User: The target is a protein adenylyltransferase, and the site is a mostly helical surface joined by a strand and the N-terminus.

Target sequence: MHPLICEKISEIARVARRRRVRRLGIFGSATSDRFDPAASDIDFVVEFEPMTPAEHAEAYFGLAEDLARLFCRKIDLVERSAIRNPIFRESVEGTCKDVYAVA

Starting antibody Fv: VH: QVQLVQSGAEVKKPGASVKVSCKASGYTFTIYPINWMRQAPGQGLEWMGWIYAELGLITYADKFQGRVTFTLDTSISTAYMELSRLRSDDTAVYYCARQGSYLDPTATTFDIWGQGTLVTVSS VL: DVVMTQSPLSLPVTLGQPASISCRSSQSLVLFDGDNDLHWYLQKPGQSPQLLIYLASNRFSGVPDRFSGSGSGTDFTLKISRVEAEDVGVYYCMQNKNNRATFGQGTKLEIK

In silico complex, binder last:
């Protein structure tokens, strides 16, 4: 876990709580030594609380915007339930690290 | 009641290591980060780093990187801090503290502190 | 690292009089959502530190209302409206904005 992510854990939690996130993880380069803090995108995987389609759309796009502002860079936000490619799913699960979870 | 209880005072020689325990009770141990601080005699507080069981995260202060190790035993709700290659200027009271829940506005504060563990390093 | 500078470092006060402690940070403590990540602790003689004020101005549970905090950005103040004997100890400001906490040097409050 790159120090940039560890530094932002408290602010991630505040953003995630506001957007009704149940679980938020990072995967890919941000979980490895190869992460370039100046240039790399950060890949997030998310699970939301149950909500209506309108609420869900607002939560998804709002979270993506909030995270991009928080990290001052492009981020990718993937919903865990929407992963259809089994190779990609296995890659996400194999590298995923939680950064926020509601028990 | 919510509390952190630390292991007792220690006397060590330069070059040795010390391991301080911090046992939590009265709350869900894994969802609150544990921070470690120290306070040399007559001096202020110095942050050493933190460990967070729920997320499996650790951060060490730069000054202690390479000499300090944080570990957990979640089955007994206990955190440990080990400081190696002790020097006389490591003589201090060592504190553990619970960082607030990320689910409330105190998430960046230390709301519960252990009683402190005096570590004396002398030749 | 964010450097926290307190003044004064020694504060003798007459019982029943007001007291004021300043804390300055080397960087802005404003979080993403607008809150200021500045907290105040009291360490009474022989005790562990205890939280008094969080996020610059909020009193922690059980803290008397004679304690108040204010400020924003880099400049913060803790005030005690009427000092009582139980207020004796060392006061620390702390920031934890990037989960890398730093403390001020401490202000020792004594009854003169």
């Amino acid at each position: 876990m790159h120090p940039l992510i560890c530094e932002k854990i408290s602010e991630i939690a505040r953003v995630a709580r506001r957007r009704r996130v149940r679980r938020l993880g990072i995967f890919g380069s941000a979980t490895s030594d190869r992460f370039d803090p100046a240039a790399s995108d950060i890949d997030f995987v998310v699970e939301f609380e149950p909500m209506t389609p309108a609420e869900h759309a607002e939560a998804y796009f709002g979270l993506a915007e909030d995270l991009a502002r928080l990290f001052c860079r492009k981020i990718d936000l993937v919903e865990r339930s929407a992963i259809r490619n089994p190779i990609f799913r296995e890659s996400v699960e194999g590298t995923c690290k939680d950064v926020y979870a509601v028990a | 009641q919510v509390q952190l209880v630390q292991s007792g005072a220690e006397v060590k020689k330069p070059g040795a290591s010390v391991k301080v325990s911090c046992k939590a009770s009265g709350y869900t141990f894994t969802i609150y980060p544990i921070n470690w601080m120290r306070q040399a005699p007559g001096q202020g507080l110095e942050w050493m780093g933190w460990i967070y069981a729920e997320l499996g995260l650790i951060t060490y202060a730069d000054k202690f990187q390479g000499r300090v190790t944080f570990t957990l035993d979640t089955s007994i709700s206990t955190a440990y801090m080990e400081l190696s290659r002790l020097r006389s200027d490591d003589t201090a009271v060592y504190y553990c503290a619970r960082q607030g829940s990320y689910l409330d506005p105190t998430a960046t504060t230390f709301d519960i502190w252990g009683q402190g563990t005096l570590v004396t390093v002398s030749s | 690292d964010v450097v926290m500078t307190q003044s004064p470092l020694s504060l003798p006060v007459t019982l029943g009089q007001p007291a004021s402690i300043s804390c300055r940070s080397s960087q802005s403590l404003v979080l993403f959502d607008g809150d200021n990540d500045l907290h105040w602790y009291l360490q009474k003689p022989g005790q562990s530190p205890q939280l008094l004020i969080y996020l610059a101005s909020n009193r922690f549970s059980g803290v008397p209302d004679r304690f108040s905090g204010s400020g924003s950005g880099t400049d913060f103040t803790l005030k005690i409206s009427r000092v009582e004997a139980e207020d004796v100890g060392v006061y620390y400001c702390m920031q934890n904005k990037n989960n890398r906490a730093t403390f001020g040097q401490g202000t020792k409050l004594e009854i003169k």

How do they meet?

Model: All structures and outcomes here are computed from models of the interface, not measured. H: and L: mark the antibody's heavy and light chains, each numbered sequentially, and target residues have no prefix.

H:L55 and H:L57 lie against I9, while L:N99 hydrogen-bonds to C6 and S10. L:D33 and L:D35 form salt bridges with R14, and L:F32 sits among V15, D66, R69 and L70. This design is the first baseline, the running best against which each step is judged.

User: What does H:Y102L do in CDR-H3?

Model: H:Y102L increases predicted affinity and joins the baseline. The tyrosine only grazes A13, whereas leucine rests against I9 and S10. This helical patch probably prefers a fully nonpolar side chain.

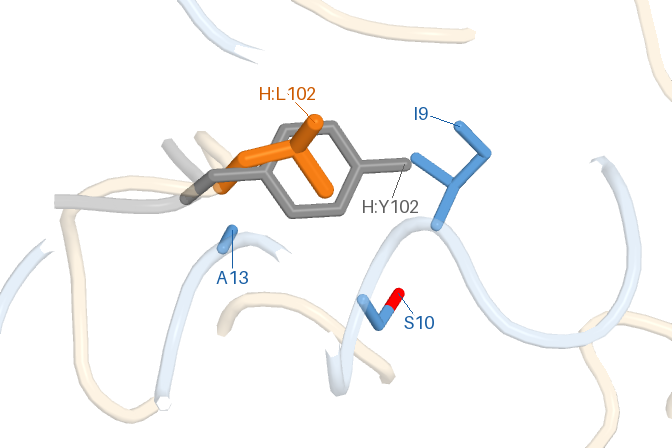
H:Y102L beside I9, S10 and A13, with the old side chain gray, the new one orange and target residues blue. The close-ups each come from a single predicted structure, whose polar contacts are dashed; the discussion ignores those that don't recur across predictions.

User: And L:D33W in CDR-L1?

Model: Predicted binding is weaker with L:D33W, so aspartate stays. Tryptophan lies against R14 but cannot make the salt bridge, and neighboring L:L31 and L:D35 lose packing contacts.

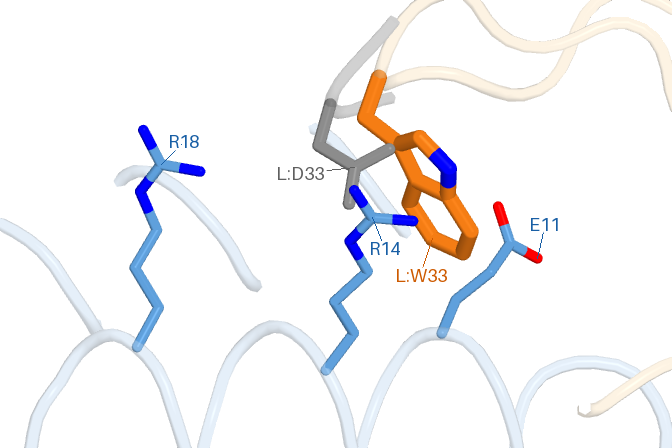
L:D33W with E11, R14 and R18.

User: What about a small residue there, L:D33S?

Model: L:D33S is also inferior by the score. Serine lacks the charge that pairs with R14, a plausible cost, but the modelled complex is too uncertain to show its contacts.

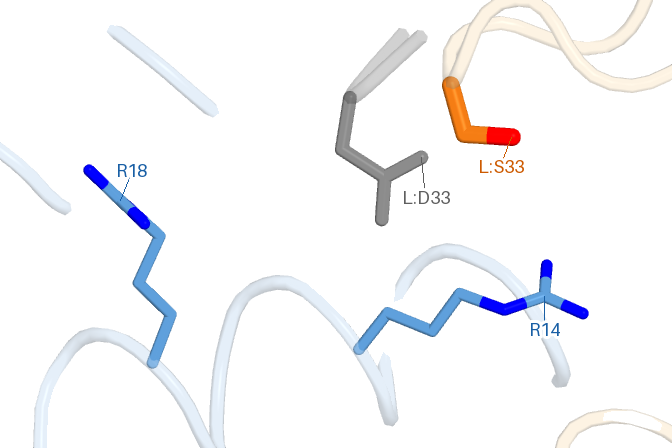
L:D33S with R14 and R18.

User: How does H:L103K fare in CDR-H3?

Model: H:L103K leaves predicted affinity about level and is not kept. Lysine gives up leucine's contact with Y100, but the hydrogen bond to R17 survives, since it comes from the antibody's backbone.

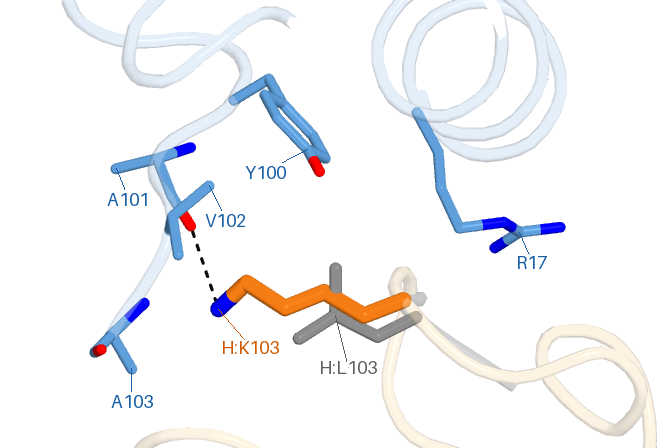
H:L103K near R17, Y100 and V102.

User: What happens with L:F32I in CDR-L1?

Model: L:F32I is predicted to strengthen binding greatly, and it enters the baseline. Isoleucine keeps the backbone hydrogen bond to E11 and adds one to R69. It still touches V15 and R69, and trades R18 for packing against E11 and L70. The smaller, branched side chain probably fits better between the helices, letting the loop's backbone approach.

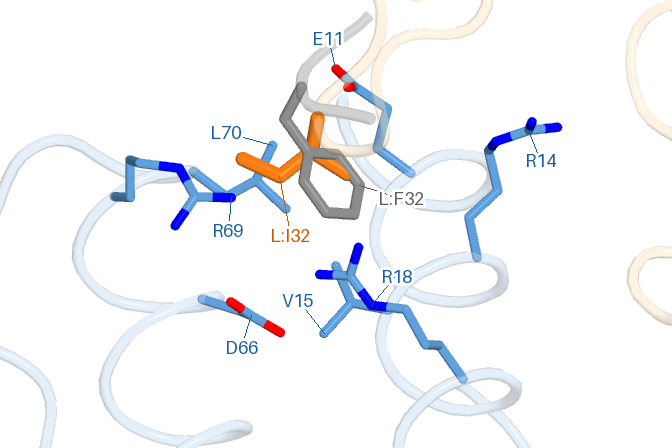
L:F32I among E11, V15, R18, R69 and L70.

User: And an acidic residue, H:L103E?

Model: H:L103E is predicted to be harmless, without enough benefit to keep. Glutamate exchanges the Y100 contact for one with V102 and a hydrogen bond to the backbone of the target's A103. The bond to R17 persists.

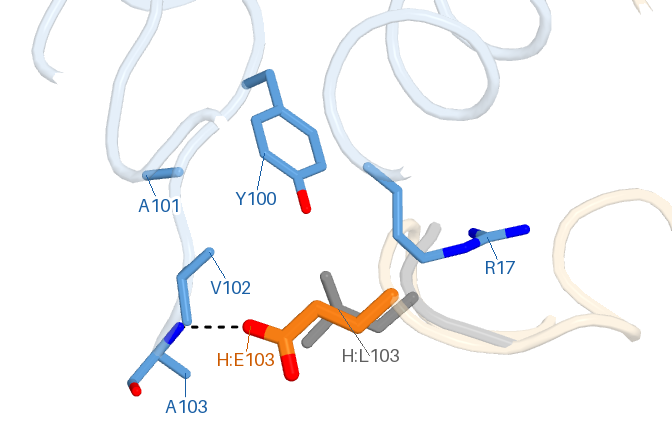
H:L103E with the target's R17, Y100, V102 and A103.

User: What does L:L55I do in CDR-L2?

Model: Predicted binding hardly moves with L:L55I, and the baseline stands. Both isomers merely brush R14, so little at the interface differs.

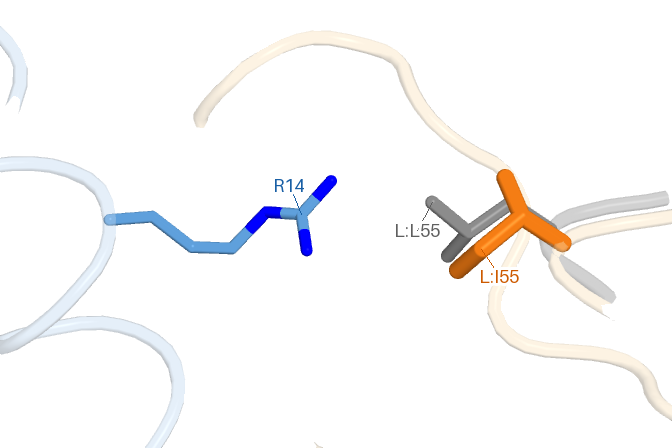
L:L55I beside R14.

User: How about H:Q99H/H:L103I/L:I32K together?

Model: Predicted affinity decreases sharply with H:Q99H/H:L103I/L:I32K, so none is kept. The variant has no reliable placement on the target. Lysine would bring a positive charge to where L:I32 meets V15, L70 and the already positive R69, but this step cannot single out any one change.

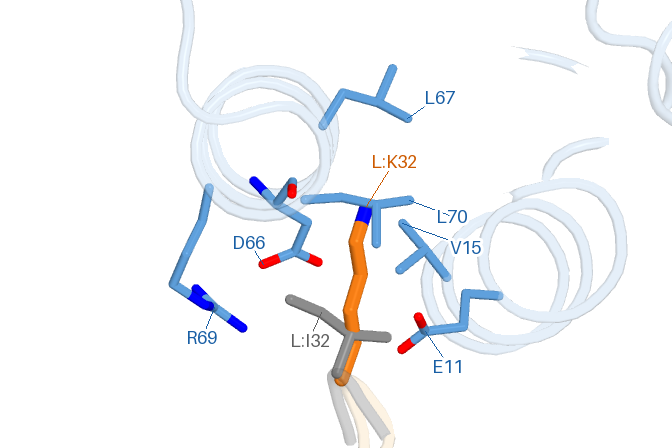
L:I32K laid onto the baseline's pose, with E11, V15, R69 and L70.

User: And H:Q99T alone, in CDR-H3?

Model: H:Q99T is predicted to be harmful and is dropped. Glutamine just reaches S10, while threonine makes no lasting target contact, and L:D33 loses its packing against R14. The effect may be indirect, as these contacts explain little.

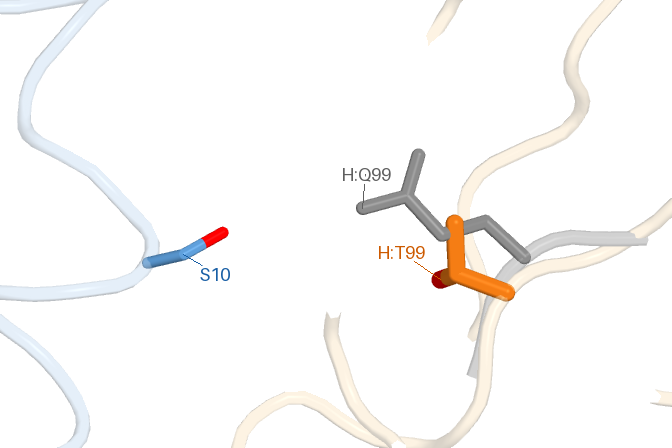
H:Q99T near S10.

User: What does the larger L:L55W do?

Model: L:L55W is predicted to weaken binding, so leucine remains. Tryptophan makes fuller contact with R14, but L:D33 stops packing there, L:I32 loses V15, and L:N99 loses its bond to C6. Despite gains elsewhere, the bulk seems to unsettle the other light-chain loops.

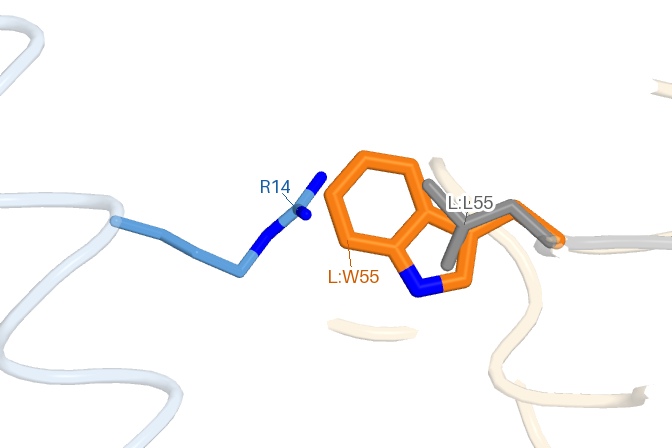
L:L55W beside R14.

User: And L:N99W in CDR-L3?

Model: By the score, L:N99W is inferior to the baseline. Tryptophan lies against I9 and S10 and still hydrogen-bonds to S10, but asparagine's bonds to the C6 and E7 backbone disappear. H:L57 also loses I9, which suggests crowding.

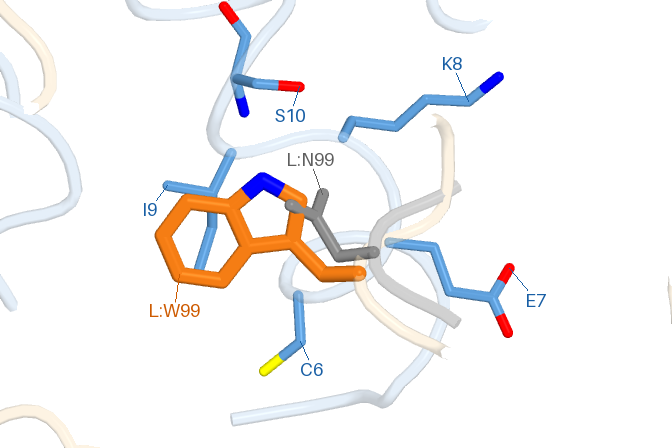
L:N99W with C6, E7, I9 and S10.

User: What comes of H:L102F/H:A107G/L:N99L?

Model: Predicted binding is stronger with H:L102F/H:A107G/L:N99L, and all three pass into the baseline. H:F102 covers I9, S10 and A13, where the preceding leucine touches I9 and A13 and makes a backbone bond to R17. L:L99 replaces asparagine's hydrogen bonds with packing against I9 and S10. Neither alanine nor glycine at H:107 holds a target contact. More nonpolar cover around I9 may explain the gain, though no single change can take the credit.

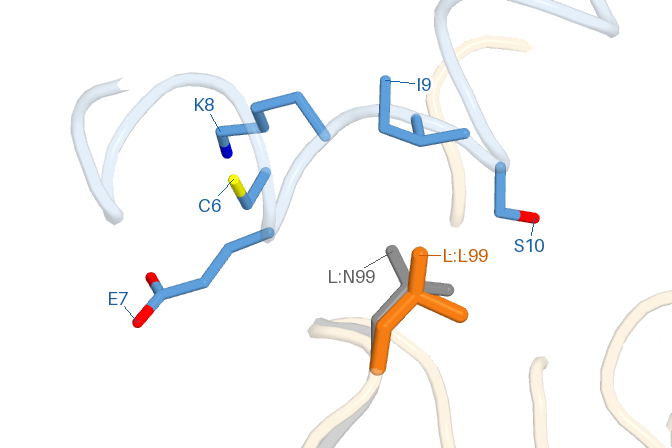
L:N99L with C6, E7, I9 and S10.

User: How does L:D33Y compare?

Model: L:D33Y scores about even with the baseline, which keeps aspartate. Tyrosine loses the salt bridge but spreads across R14, V15, R18 and D66, and hydrogen-bonds to D66. That wider reach may supply the compensation that tryptophan and serine apparently lack.

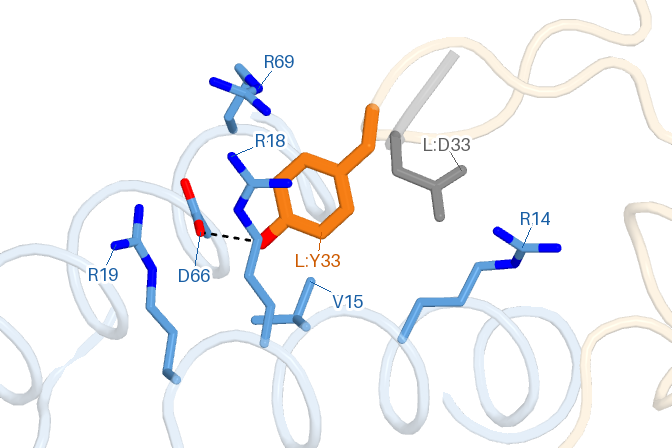
L:D33Y among R14, V15, R18 and D66.

User: What about H:L57I/L:L31F/L:N98R?

Model: H:L57I/L:L31F/L:N98R decreases predicted affinity and is set aside. In CDR-H2, H:I57 touches C6 instead of M1 and I9. The light-chain positions keep their partners, E11 and R14 for L:F31 and E7 for L:R98. Lost hydrophobic contact could matter, but the three effects cannot be separated.

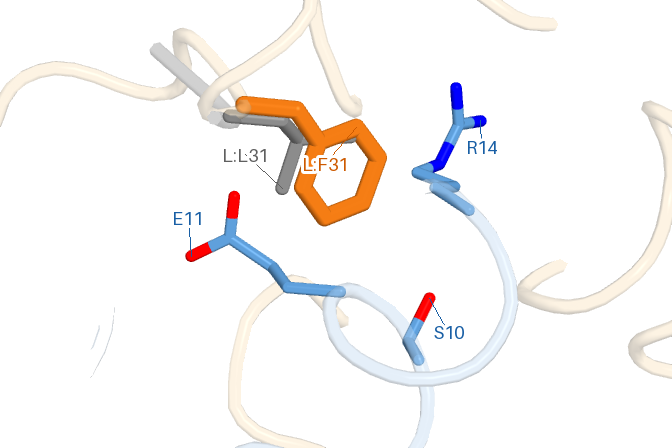
L:L31F with S10, E11 and R14.

User: What does adding a hydroxyl with H:F102Y do?

Model: H:F102Y makes predicted binding much weaker, so phenylalanine stays. Both rings touch I9, S10 and A13, so the contacts alone don't explain it. A likely cost is burying a hydroxyl without a hydrogen-bond partner, consistent with leucine also outscoring tyrosine here.

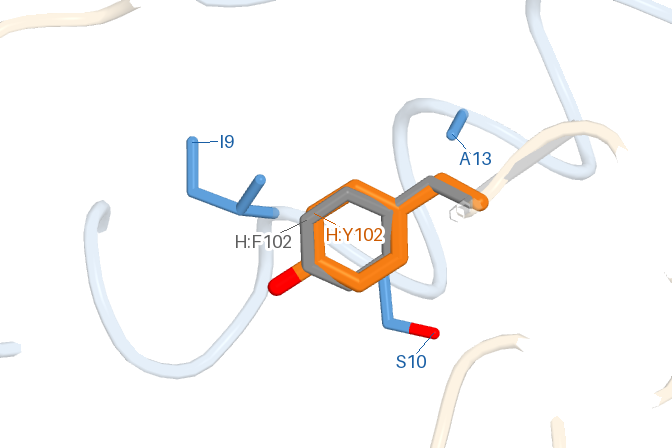
H:F102Y against I9, S10 and A13.

User: And removing a side chain with H:L103G?

Model: H:L103G makes little difference to predicted affinity and is not carried forward. The Y100 contact goes, the backbone bond to R17 holds, and H:D104 gains a salt bridge with R17. As with lysine and glutamate, the backbone appears to matter more than the side chain.

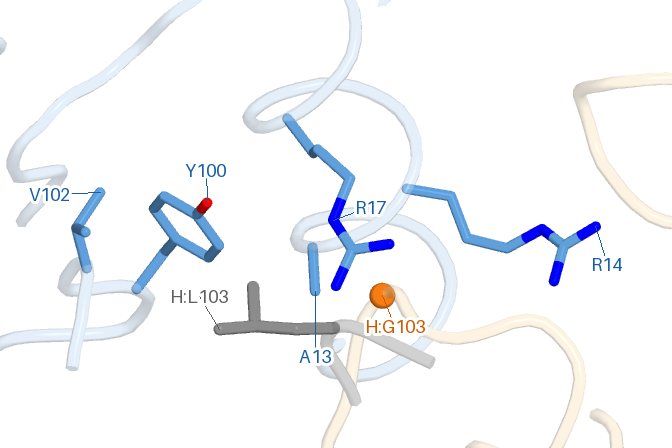
H:L103G near R17 and Y100.

User: What about H:L55W in CDR-H2?

Model: H:L55W is predicted to be roughly neutral, leaving the baseline as it is. Tryptophan adds Y100 to leucine's contacts with I9, D98 and V99. However, H:L57 loses I9 and L:L99 loses I9 and S10, so gains and losses may cancel.

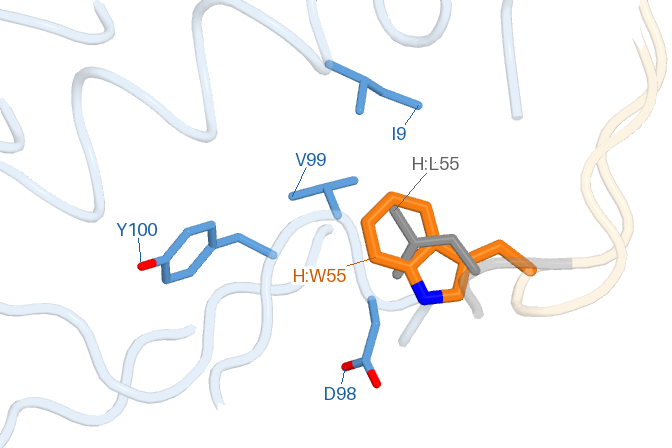
H:L55W with I9, D98, V99 and Y100.

User: How does H:F102Y/H:L103S/L:L99D fare?

Model: H:F102Y/H:L103S/L:L99D is predicted to weaken binding and is not adopted. H:Y102 leaves the I9 patch for the target's Y100 and V102, hydrogen-bonding to the backbone of A101 and A103. H:S103 retains the R17 bond, and L:D99 hydrogen-bonds to S10 and the I9 backbone but no longer packs against I9. The new polar contacts may not repay the lost nonpolar ones, though each change's share is unclear.

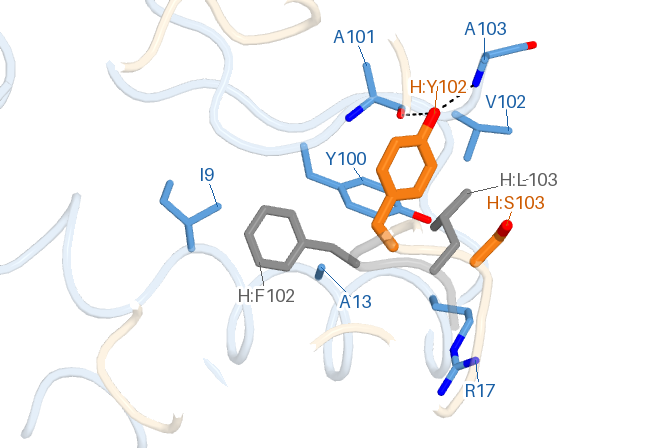
H:F102Y/H:L103S with the target's I9, A13, R17 and Y100 through A103.

User: Which design ranks highest overall?

Model: It is the baseline carrying H:Y102F/H:A107G/L:F32I/L:N99L relative to the start. Its predicted binding is far stronger than the starting design's, and its interface is modelled with confidence.

Its sequence: VH: QVQLVQSGAEVKKPGASVKVSCKASGYTFTIYPINWMRQAPGQGLEWMGWIYAELGLITYADKFQGRVTFTLDTSISTAYMELSRLRSDDTAVYYCARQGSFLDPTGTTFDIWGQGTLVTVSS VL: DVVMTQSPLSLPVTLGQPASISCRSSQSLVLIDGDNDLHWYLQKPGQSPQLLIYLASNRFSGVPDRFSGSGSGTDFTLKISRVEAEDVGVYYCMQNKNLRATFGQGTKLEIK

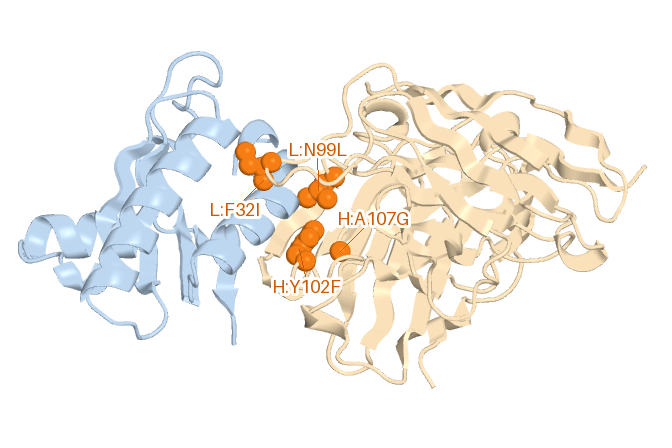
The whole complex, with the target pale blue, the antibody pale orange and side chains that differ from the start as orange spheres.

User: What does this target want from a binder?

Model: The predictions favor nonpolar cover around I9, S10 and A13, with phenylalanine or leucine at H:102 and leucines at H:55, H:57 and L:99. The support for H:L57 and L:L99 comes only from combined changes. They also favor compact, branched isoleucine at L:32, against V15, R69 and L70, with its backbone bonded to E11. R14 is served by aspartates at L:33 and L:35, although tyrosine does about as well at L:33. H:103 holds R17 through its backbone and accepts varied side chains.

The predictions argue against tyrosine at H:102, threonine at H:99, serine or tryptophan at L:33, and tryptophan at L:55 or L:99. On this surface, a bulkier side chain often gains its contacts at the expense of those its neighbors already make.